User: The target is an IclR family transcriptional regulator from Bacillaceae.

Target sequence: MLTHIGRKNPAYCTSSGKVMLAFHDGNLLEEVIQNGLQPFAKNTITNPDELRAAINKVKAQGYAVSTEELTEGTRSIAAPIRDYTGKVVSAINIVGPLQRLPDYKIPSMARILVDAAKEASERLGYDARFFR

Starting nanobody: QVQLQESGGGLVQPGGSLRLSCAASGSISRFIGMGWYRQTPGNQRELVATILSGFPPVYADSLKGRFTISRENAENTVYLQMNSLKPEDTAIYYCKYIQLSDDYDLYEYWGQGTQVTVSS

Predicted complex (target, then binder):
């Protein structure tokens, strides 16, 4: 996860990274903002308040989308995978050409990915009854 | 466009073993996930075991150690080895297959189910 921050795959530019920023415990989002938000593509989020808003949306909807934020013409969608403590430890993602991932496909893809990720998380010992 | 062929169910005595298989055919593309679910009368379908691309196999907690899921990549086939079977394992077992098409559509397919009955 942290290997994506500030390098080839900056966390704020990818759907998997945004999942980690949204759901990782601690102050990871603010650490990333403090290190600086470099532009990589036309849609890279470089304004801290815009990034916080984007991450809040990820928290609310339960999945992340990145649209031409690291690489022009590329879109990705990711869903969180949790361990037995309920902590997000990874993400399952799909990356592809923007032209093949238009807005209308995202809701159905998100549902399938989120459901699959939830099932994978259940075996890692995740159970909402045991987490506060 | 994708067809799932389940097989290997049947009647078995308690303590016995069965191996279920689920073969995906047709317009096969990028594998995302495959798994086994089961359903008893009057209950919702429940996860038995699943394999998600890039992750180790996942099992329902109550079944770990008795059941093993495996996948044959070249044949697009997933297996469920069921050992030490108990009467409570009696159910219809369904295969699920998730793939990403070449056109980047994410599809979820279900088999028609295979009956497993554990009784003397």
């Amino acid at each position: 996860m942290l290997t994506h921050i500030g390098r080839k795959n900056p966390a704020y530019c990818t759907s998997s990274g945004k999942v980690m920023l949204a759901f990782h415990d601690g102050n990871l989002l603010e650490e990333v903002i403090q290190n600086g938000l470099q532009p990589f593509a036309k849609n890279t989020i470089t304004n801290p308040d815009e990034l916080r808003a984007a991450i809040n949306k990820v928290k609310a909807q339960g999945y992340a989308v990145s649209t031409e934020e690291l690489t022009e013409g590329t879109r990705s969608i990711a869903a969180p995978i949790r361990d037995y403590t309920g902590k997000v430890v990874s993400a399952i993602n799909i990356v592809g050409p923007l032209q093949r991932l238009p807005d209308y496909k995202i809701p159905s893809m998100a549902r399938i990915l989120v459901d699959a990720a939830k099932e994978a998380s259940e075996r890692l010992g995740y159970d909402a009854r045991f987490f506060r | 466009q994708v067809q799932l062929q389940e097989s290997g169910g049947g009647l078995v005595q308690p303590g016995g073993s069965l191996r279920l298989s689920c073969a995906a055919s047709g317009s096969i593309s990028r594998f995302i996930g495959m798994g086994w679910y089961r359903q008893t009368p009057g209950n919702q379908r429940e996860l038995v075991a699943t394999i998600l691309s890039g992750f180790p196999p996942v099992y329902a907690d109550s079944l770990k150690g008795r059941f093993t899921i495996s996948r044959e990549n070249a044949e697009n086939t997933v297996y469920l080895q069921m050992n030490s079977l108990k009467p409570e394992d009696t159910a219809i077992y369904y295969c699920k297959y998730i793939q990403l098409s070449d056109d980047y559509d994410l599809y979820e397919y279900w088999g028609q189910g295979t009956q497993v009955t554990v009784s003397s």

Model: Every structure here is predicted, and every binding outcome is computed from those models, not measured.

User: What does Val58Ser + Tyr104Pro do to the nanobody?

Model: Val58 in CDR2 rests against target Ala120 and Arg123, while Tyr104 in CDR3 covers target Gly96, Pro97, Arg100 and Leu101. The predicted effect is strongly negative. No reliable binding mode emerges. Both swaps remove nonpolar surface, and proline may distort the loop, so either could be responsible.

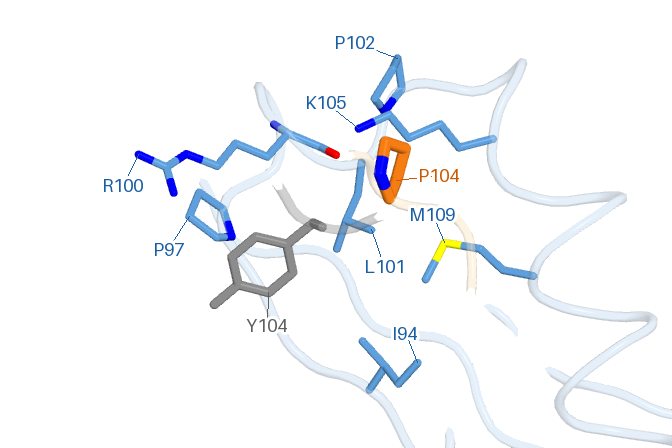
Tyr104Pro laid onto the starting pose near target Pro97, Arg100 and Leu101, with the old side chain gray, the new one orange and target residues blue. These views use one predicted model apiece and draw its polar contacts as dashes; the text goes by what most predictions agree on, which may be fewer bonds.

User: What about Asp102Trp + Asp105Trp?

Model: In CDR3, Asp102 grazes target Arg100, and Asp105 forms a salt bridge with target Lys105. This candidate comes out far behind in the prediction. Its placement is uncertain, plausibly because bulky rings replace two acids beside a positively charged patch.

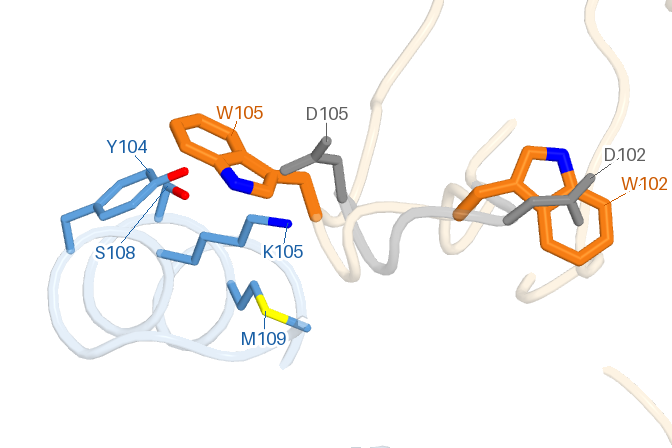
Asp102Trp + Asp105Trp laid onto the starting pose near target Lys105, Ser108 and Met109.

User: And Ile32Phe + Val58Ile + Ser101Thr?

Model: Ile32 in CDR1 only brushes target Ile92, Val58 meets target Ala120 and Arg123, and Ser101 in CDR3 has no consistent partner. The combination is predicted to boost binding and becomes the current lead.

Phe32 reaches target Ile92, Ile94 and Leu113, Ile58 keeps the same partners, and Thr101 still has none. Elsewhere, binder Tyr104 gains target Ile94, while binder Leu52 and Phe55 lose target Ile92 and Ser90, respectively. Fuller coverage of a hydrophobic patch by Phe32 is a likely contributor, though no swap is tested alone.

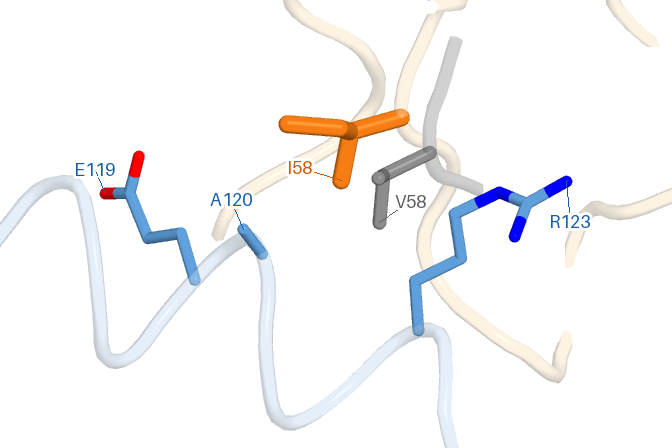
Val58Ile beside target Glu119, Ala120 and Arg123.

User: How does Leu100Pro fare?

Model: Leu100 in CDR3 leans on target Ile94. With proline, the nanobody is expected to be a much weaker binder than the current lead. It finds no convincing position, perhaps because proline shortens the hydrophobic reach and restricts the backbone.

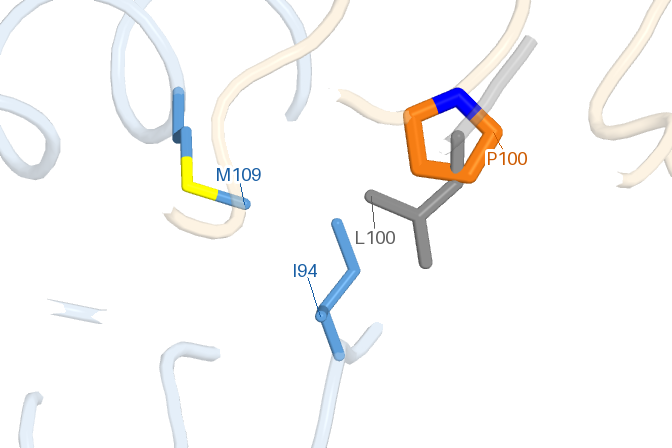
Leu100Pro laid onto the lead's pose near target Ile94 and Met109.

User: What happens with Tyr104Glu?

Model: The tyrosine lies across target Ile94, Gly96, Pro97, Arg100 and Leu101. This swap is predicted to diminish binding sharply, leaving the complex unresolved. Despite the nearby arginine, a flexible acid probably cannot replace a broad ring on this largely nonpolar surface.

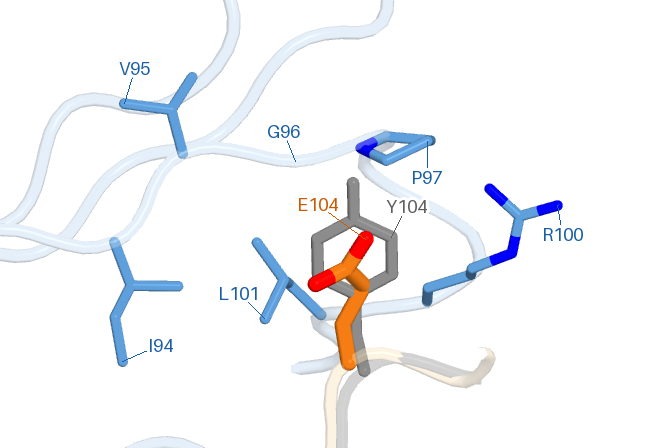
Tyr104Glu with target Ile94, Pro97, Arg100 and Leu101.

User: How about Ile98Tyr?

Model: Ile98 in CDR3 sits against Ile112 on a target helix. The candidate is far inferior by the score. No dependable arrangement is found, which suggests that tyrosine is too long or too polar for this spot.

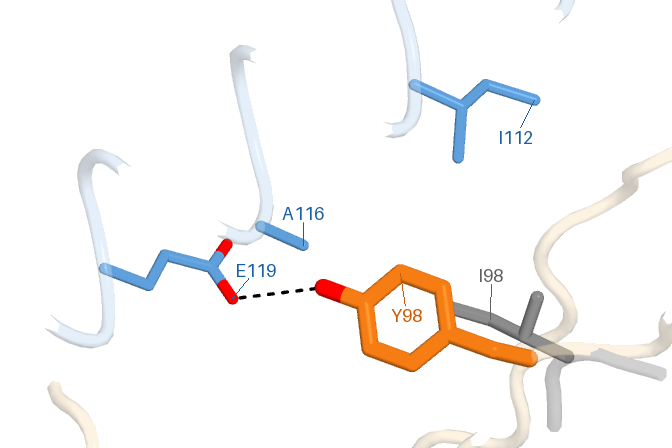
Ile98Tyr near target Ile112, Ala116 and Glu119.

User: And Tyr104Leu?

Model: This replaces the ring covering the target patch around Gly96 and Pro97. The predicted effect is heavily negative, with no trustworthy placement. Hydrophobicity alone seems insufficient here, since leucine lacks a flat aromatic face.

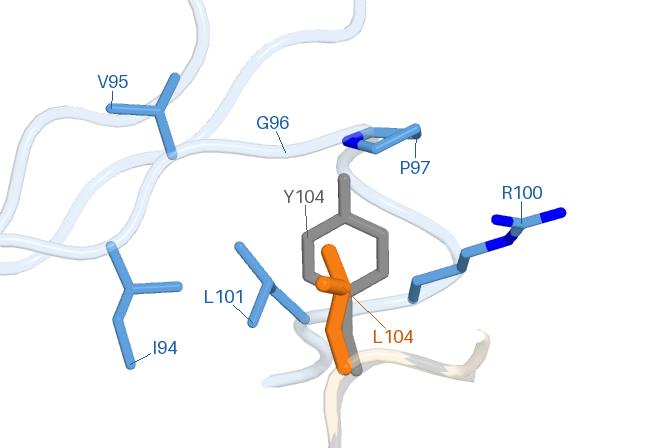
Tyr104Leu with target Gly96, Pro97, Arg100 and Leu101.

User: What does Asp103Tyr + Leu106Val do?

Model: In CDR3, Asp103 forms salt bridges with target Arg100 and Lys105, plus a backbone hydrogen bond to that lysine. Leu106 nestles among target Ile94, Met109, Ile112 and Leu113. The pair falls far behind in the prediction, and its contacts cannot be read reliably. Lost charge pairing, an underfilled hydrophobic pocket or both could explain it.

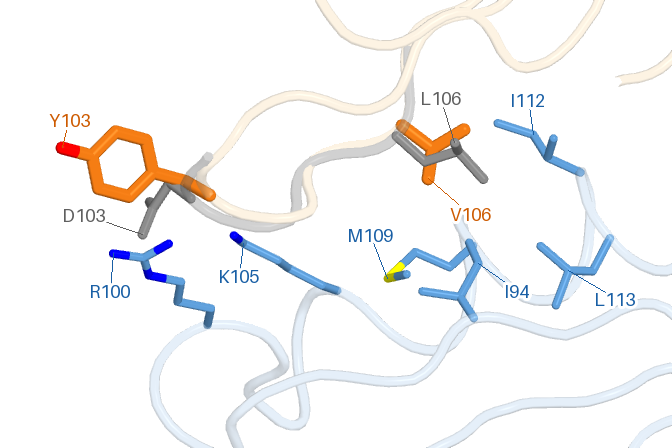
Asp103Tyr + Leu106Val with target Arg100, Lys105, Met109 and Ile112.

User: What about Leu106Tyr?

Model: Leu106 occupies that pocket between the target's Ile94 strand and Met109 helix. A much weaker binder is expected. The model cannot settle on a complex, probably because the larger ring and its hydroxyl suit a snug, oily site poorly.

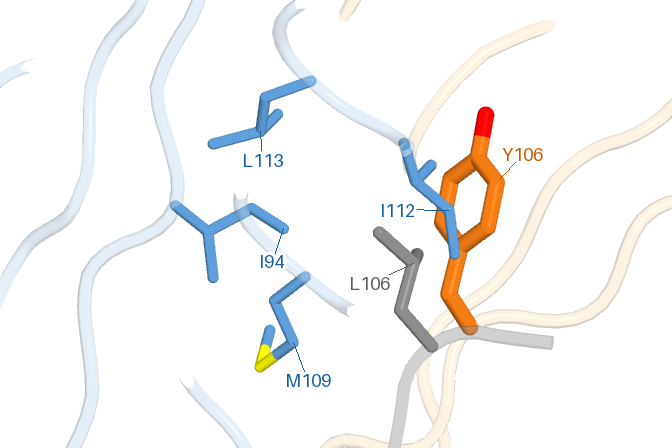
Leu106Tyr among target Ile94, Met109, Ile112 and Leu113.

User: And Thr50Ser?

Model: Thr50 in CDR2 makes only glancing contact with target Glu119. The candidate comes out about level in the prediction, so the current lead keeps threonine. Ser50 hydrogen-bonds to Glu119, and binder Pro56 and Ile58 pick up target Arg123 and Glu119, respectively. These added contacts do not explain the unchanged result.

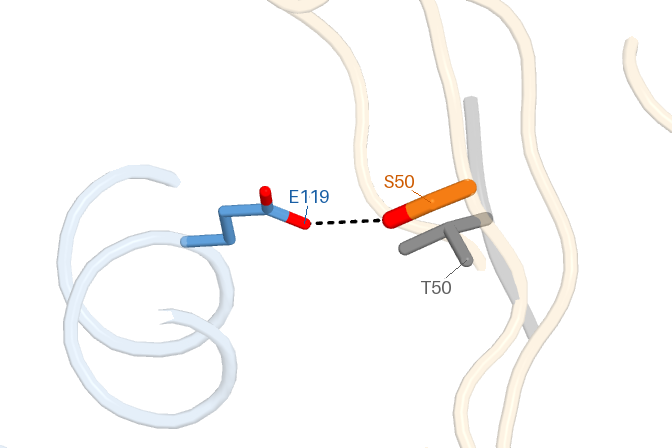
Thr50Ser beside target Glu119.

User: How does Tyr104Trp + Tyr107Lys fare?

Model: Tyr104 covers the target's Pro97 patch, whereas Tyr107, also in CDR3, has no lasting contact. This candidate comes out ahead in the prediction, and both swaps enter the current lead.

Trp104 retains target Gly96, Pro97, Arg100 and Leu101, gives up Ile94, and hydrogen-bonds to the backbone of target Val95, although that bond does not persist in later models. Lys107 has no steady partner. The broader ring may be the reason, but the two effects are not separated.

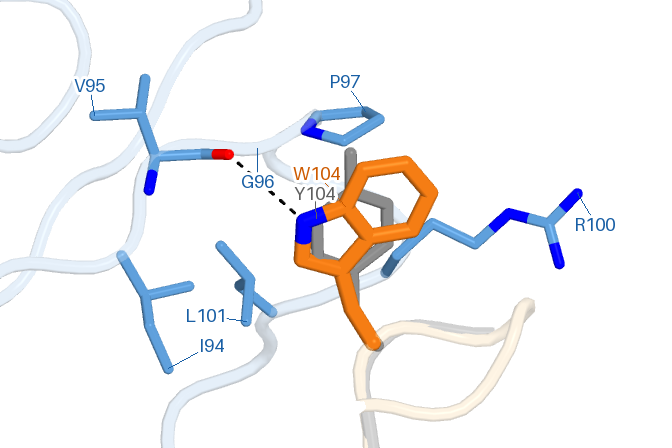
Tyr104Trp with target Val95, Gly96, Pro97, Arg100 and Leu101.

User: What happens with Leu52Gly + Leu106Gly?

Model: Leu52 in CDR2 touches target Ala116, and Leu106 fills the pocket by target Ile112. The pair is predicted to diminish binding greatly, and no credible complex forms. Removing both side chains likely leaves gaps and loosens the loops.

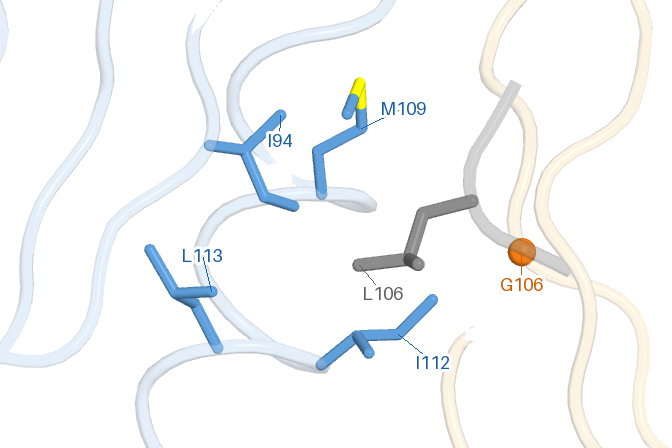
Leu106Gly among target Ile94, Met109, Ile112 and Leu113.

User: And Leu52Tyr?

Model: Leu52 has target Ala116 as its partner. The swap is superior by the score and joins the current lead. Tyr52 preserves that contact and adds a hydrogen bond to target Glu119, so the gain plausibly comes from a ring that packs while its hydroxyl reaches the acid.

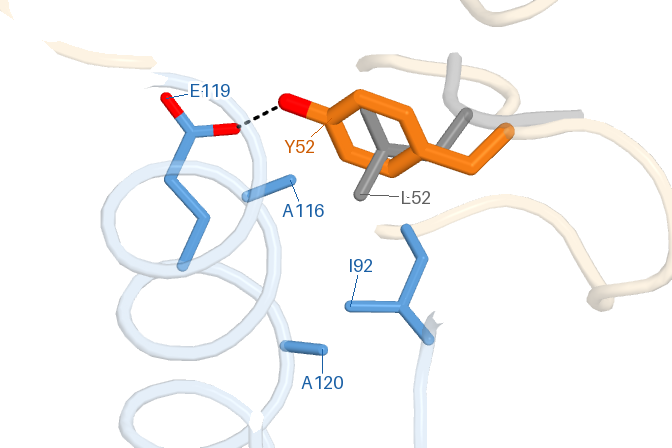
Leu52Tyr near target Ile92, Ala116, Glu119 and Ala120.

User: What about Asp103Tyr + Trp104Val + Leu106Tyr?

Model: Asp103 pairs with target Arg100 and Lys105, Trp104 covers the target's Pro97 patch, and Leu106 fills the hydrophobic pocket. The predicted effect is severely negative, with no well-defined binding mode. Leu106Tyr already fares badly alone, and losing the acid and the tryptophan ring may compound that.

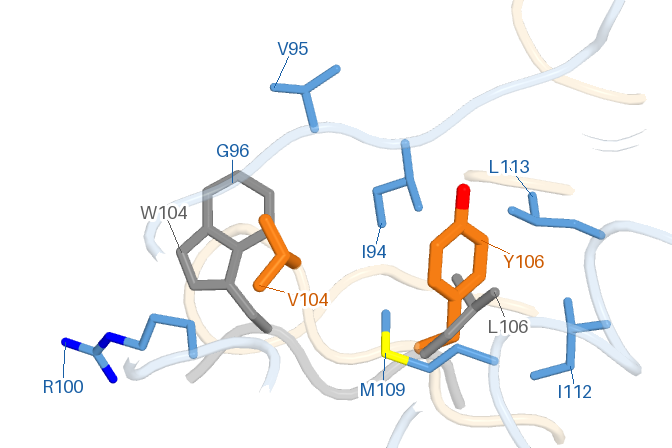
Trp104Val + Leu106Tyr with target Ile94, Gly96, Arg100 and Met109.

User: How does Trp104Phe + Leu106Ile do?

Model: Trp104 contacts target Gly96, Pro97, Arg100 and Leu101, and Leu106 contacts target Ile94, Met109, Ile112 and Leu113. This candidate is expected to be a weaker binder, so the current lead stands.

Phe104 keeps the ring's partners and adds Ile94, but Ile106 loses Ile94 and Leu113. Target Arg100 gains a backbone hydrogen bond with binder Asp102 and loses its salt bridge with binder Asp103. Isoleucine's different branching may fit the pocket less well, though the smaller ring could also matter.

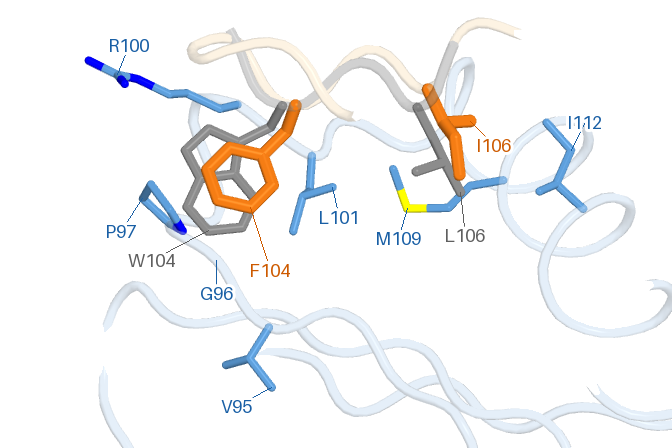
Trp104Phe + Leu106Ile with target Pro97, Arg100, Met109 and Ile112.

User: Which design is best overall?

Model: The one carrying Ile32Phe + Leu52Tyr + Val58Ile + Ser101Thr + Tyr104Trp + Tyr107Lys. It comes out far ahead of the start in the prediction, with a confidently modelled interface.

Its sequence: QVQLQESGGGLVQPGGSLRLSCAASGSISRFFGMGWYRQTPGNQRELVATIYSGFPPIYADSLKGRFTISRENAENTVYLQMNSLKPEDTAIYYCKYIQLTDDWDLKEYWGQGTQVTVSS

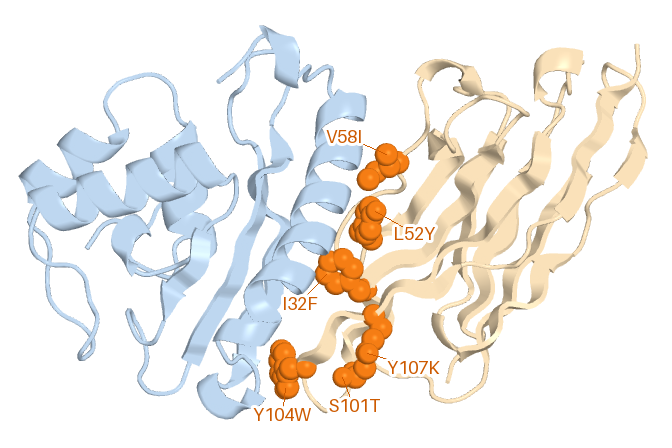
The whole final complex, with the target pale blue, the binder pale orange and side chains that differ from the start as orange spheres.

User: What does this target want from a binder?

Model: The predictions favor a CDR3 with a broad aromatic at 104 over target Gly96 and Pro97, leucine at 106 in the hydrophobic pocket, and aliphatic residues at 98 and 100. Acids at 103 and 105 complement the target's basic patch at Arg100 and Lys105, though neither is tested alone.

Outside CDR3, they favor tyrosine at 52, which joins framework Tyr37 in hydrogen-bonding to target Glu119. Phenylalanine at 32 against target Ile92, Ile94 and Leu113, and isoleucine at 58 against target Ala120 and Arg123, are supported as part of a combination.

They disfavor nonaromatic residues at 104, proline at 100 and tyrosine at 98 or 106, along with combinations that strip the CDR3 acids or shrink or reshape Leu106.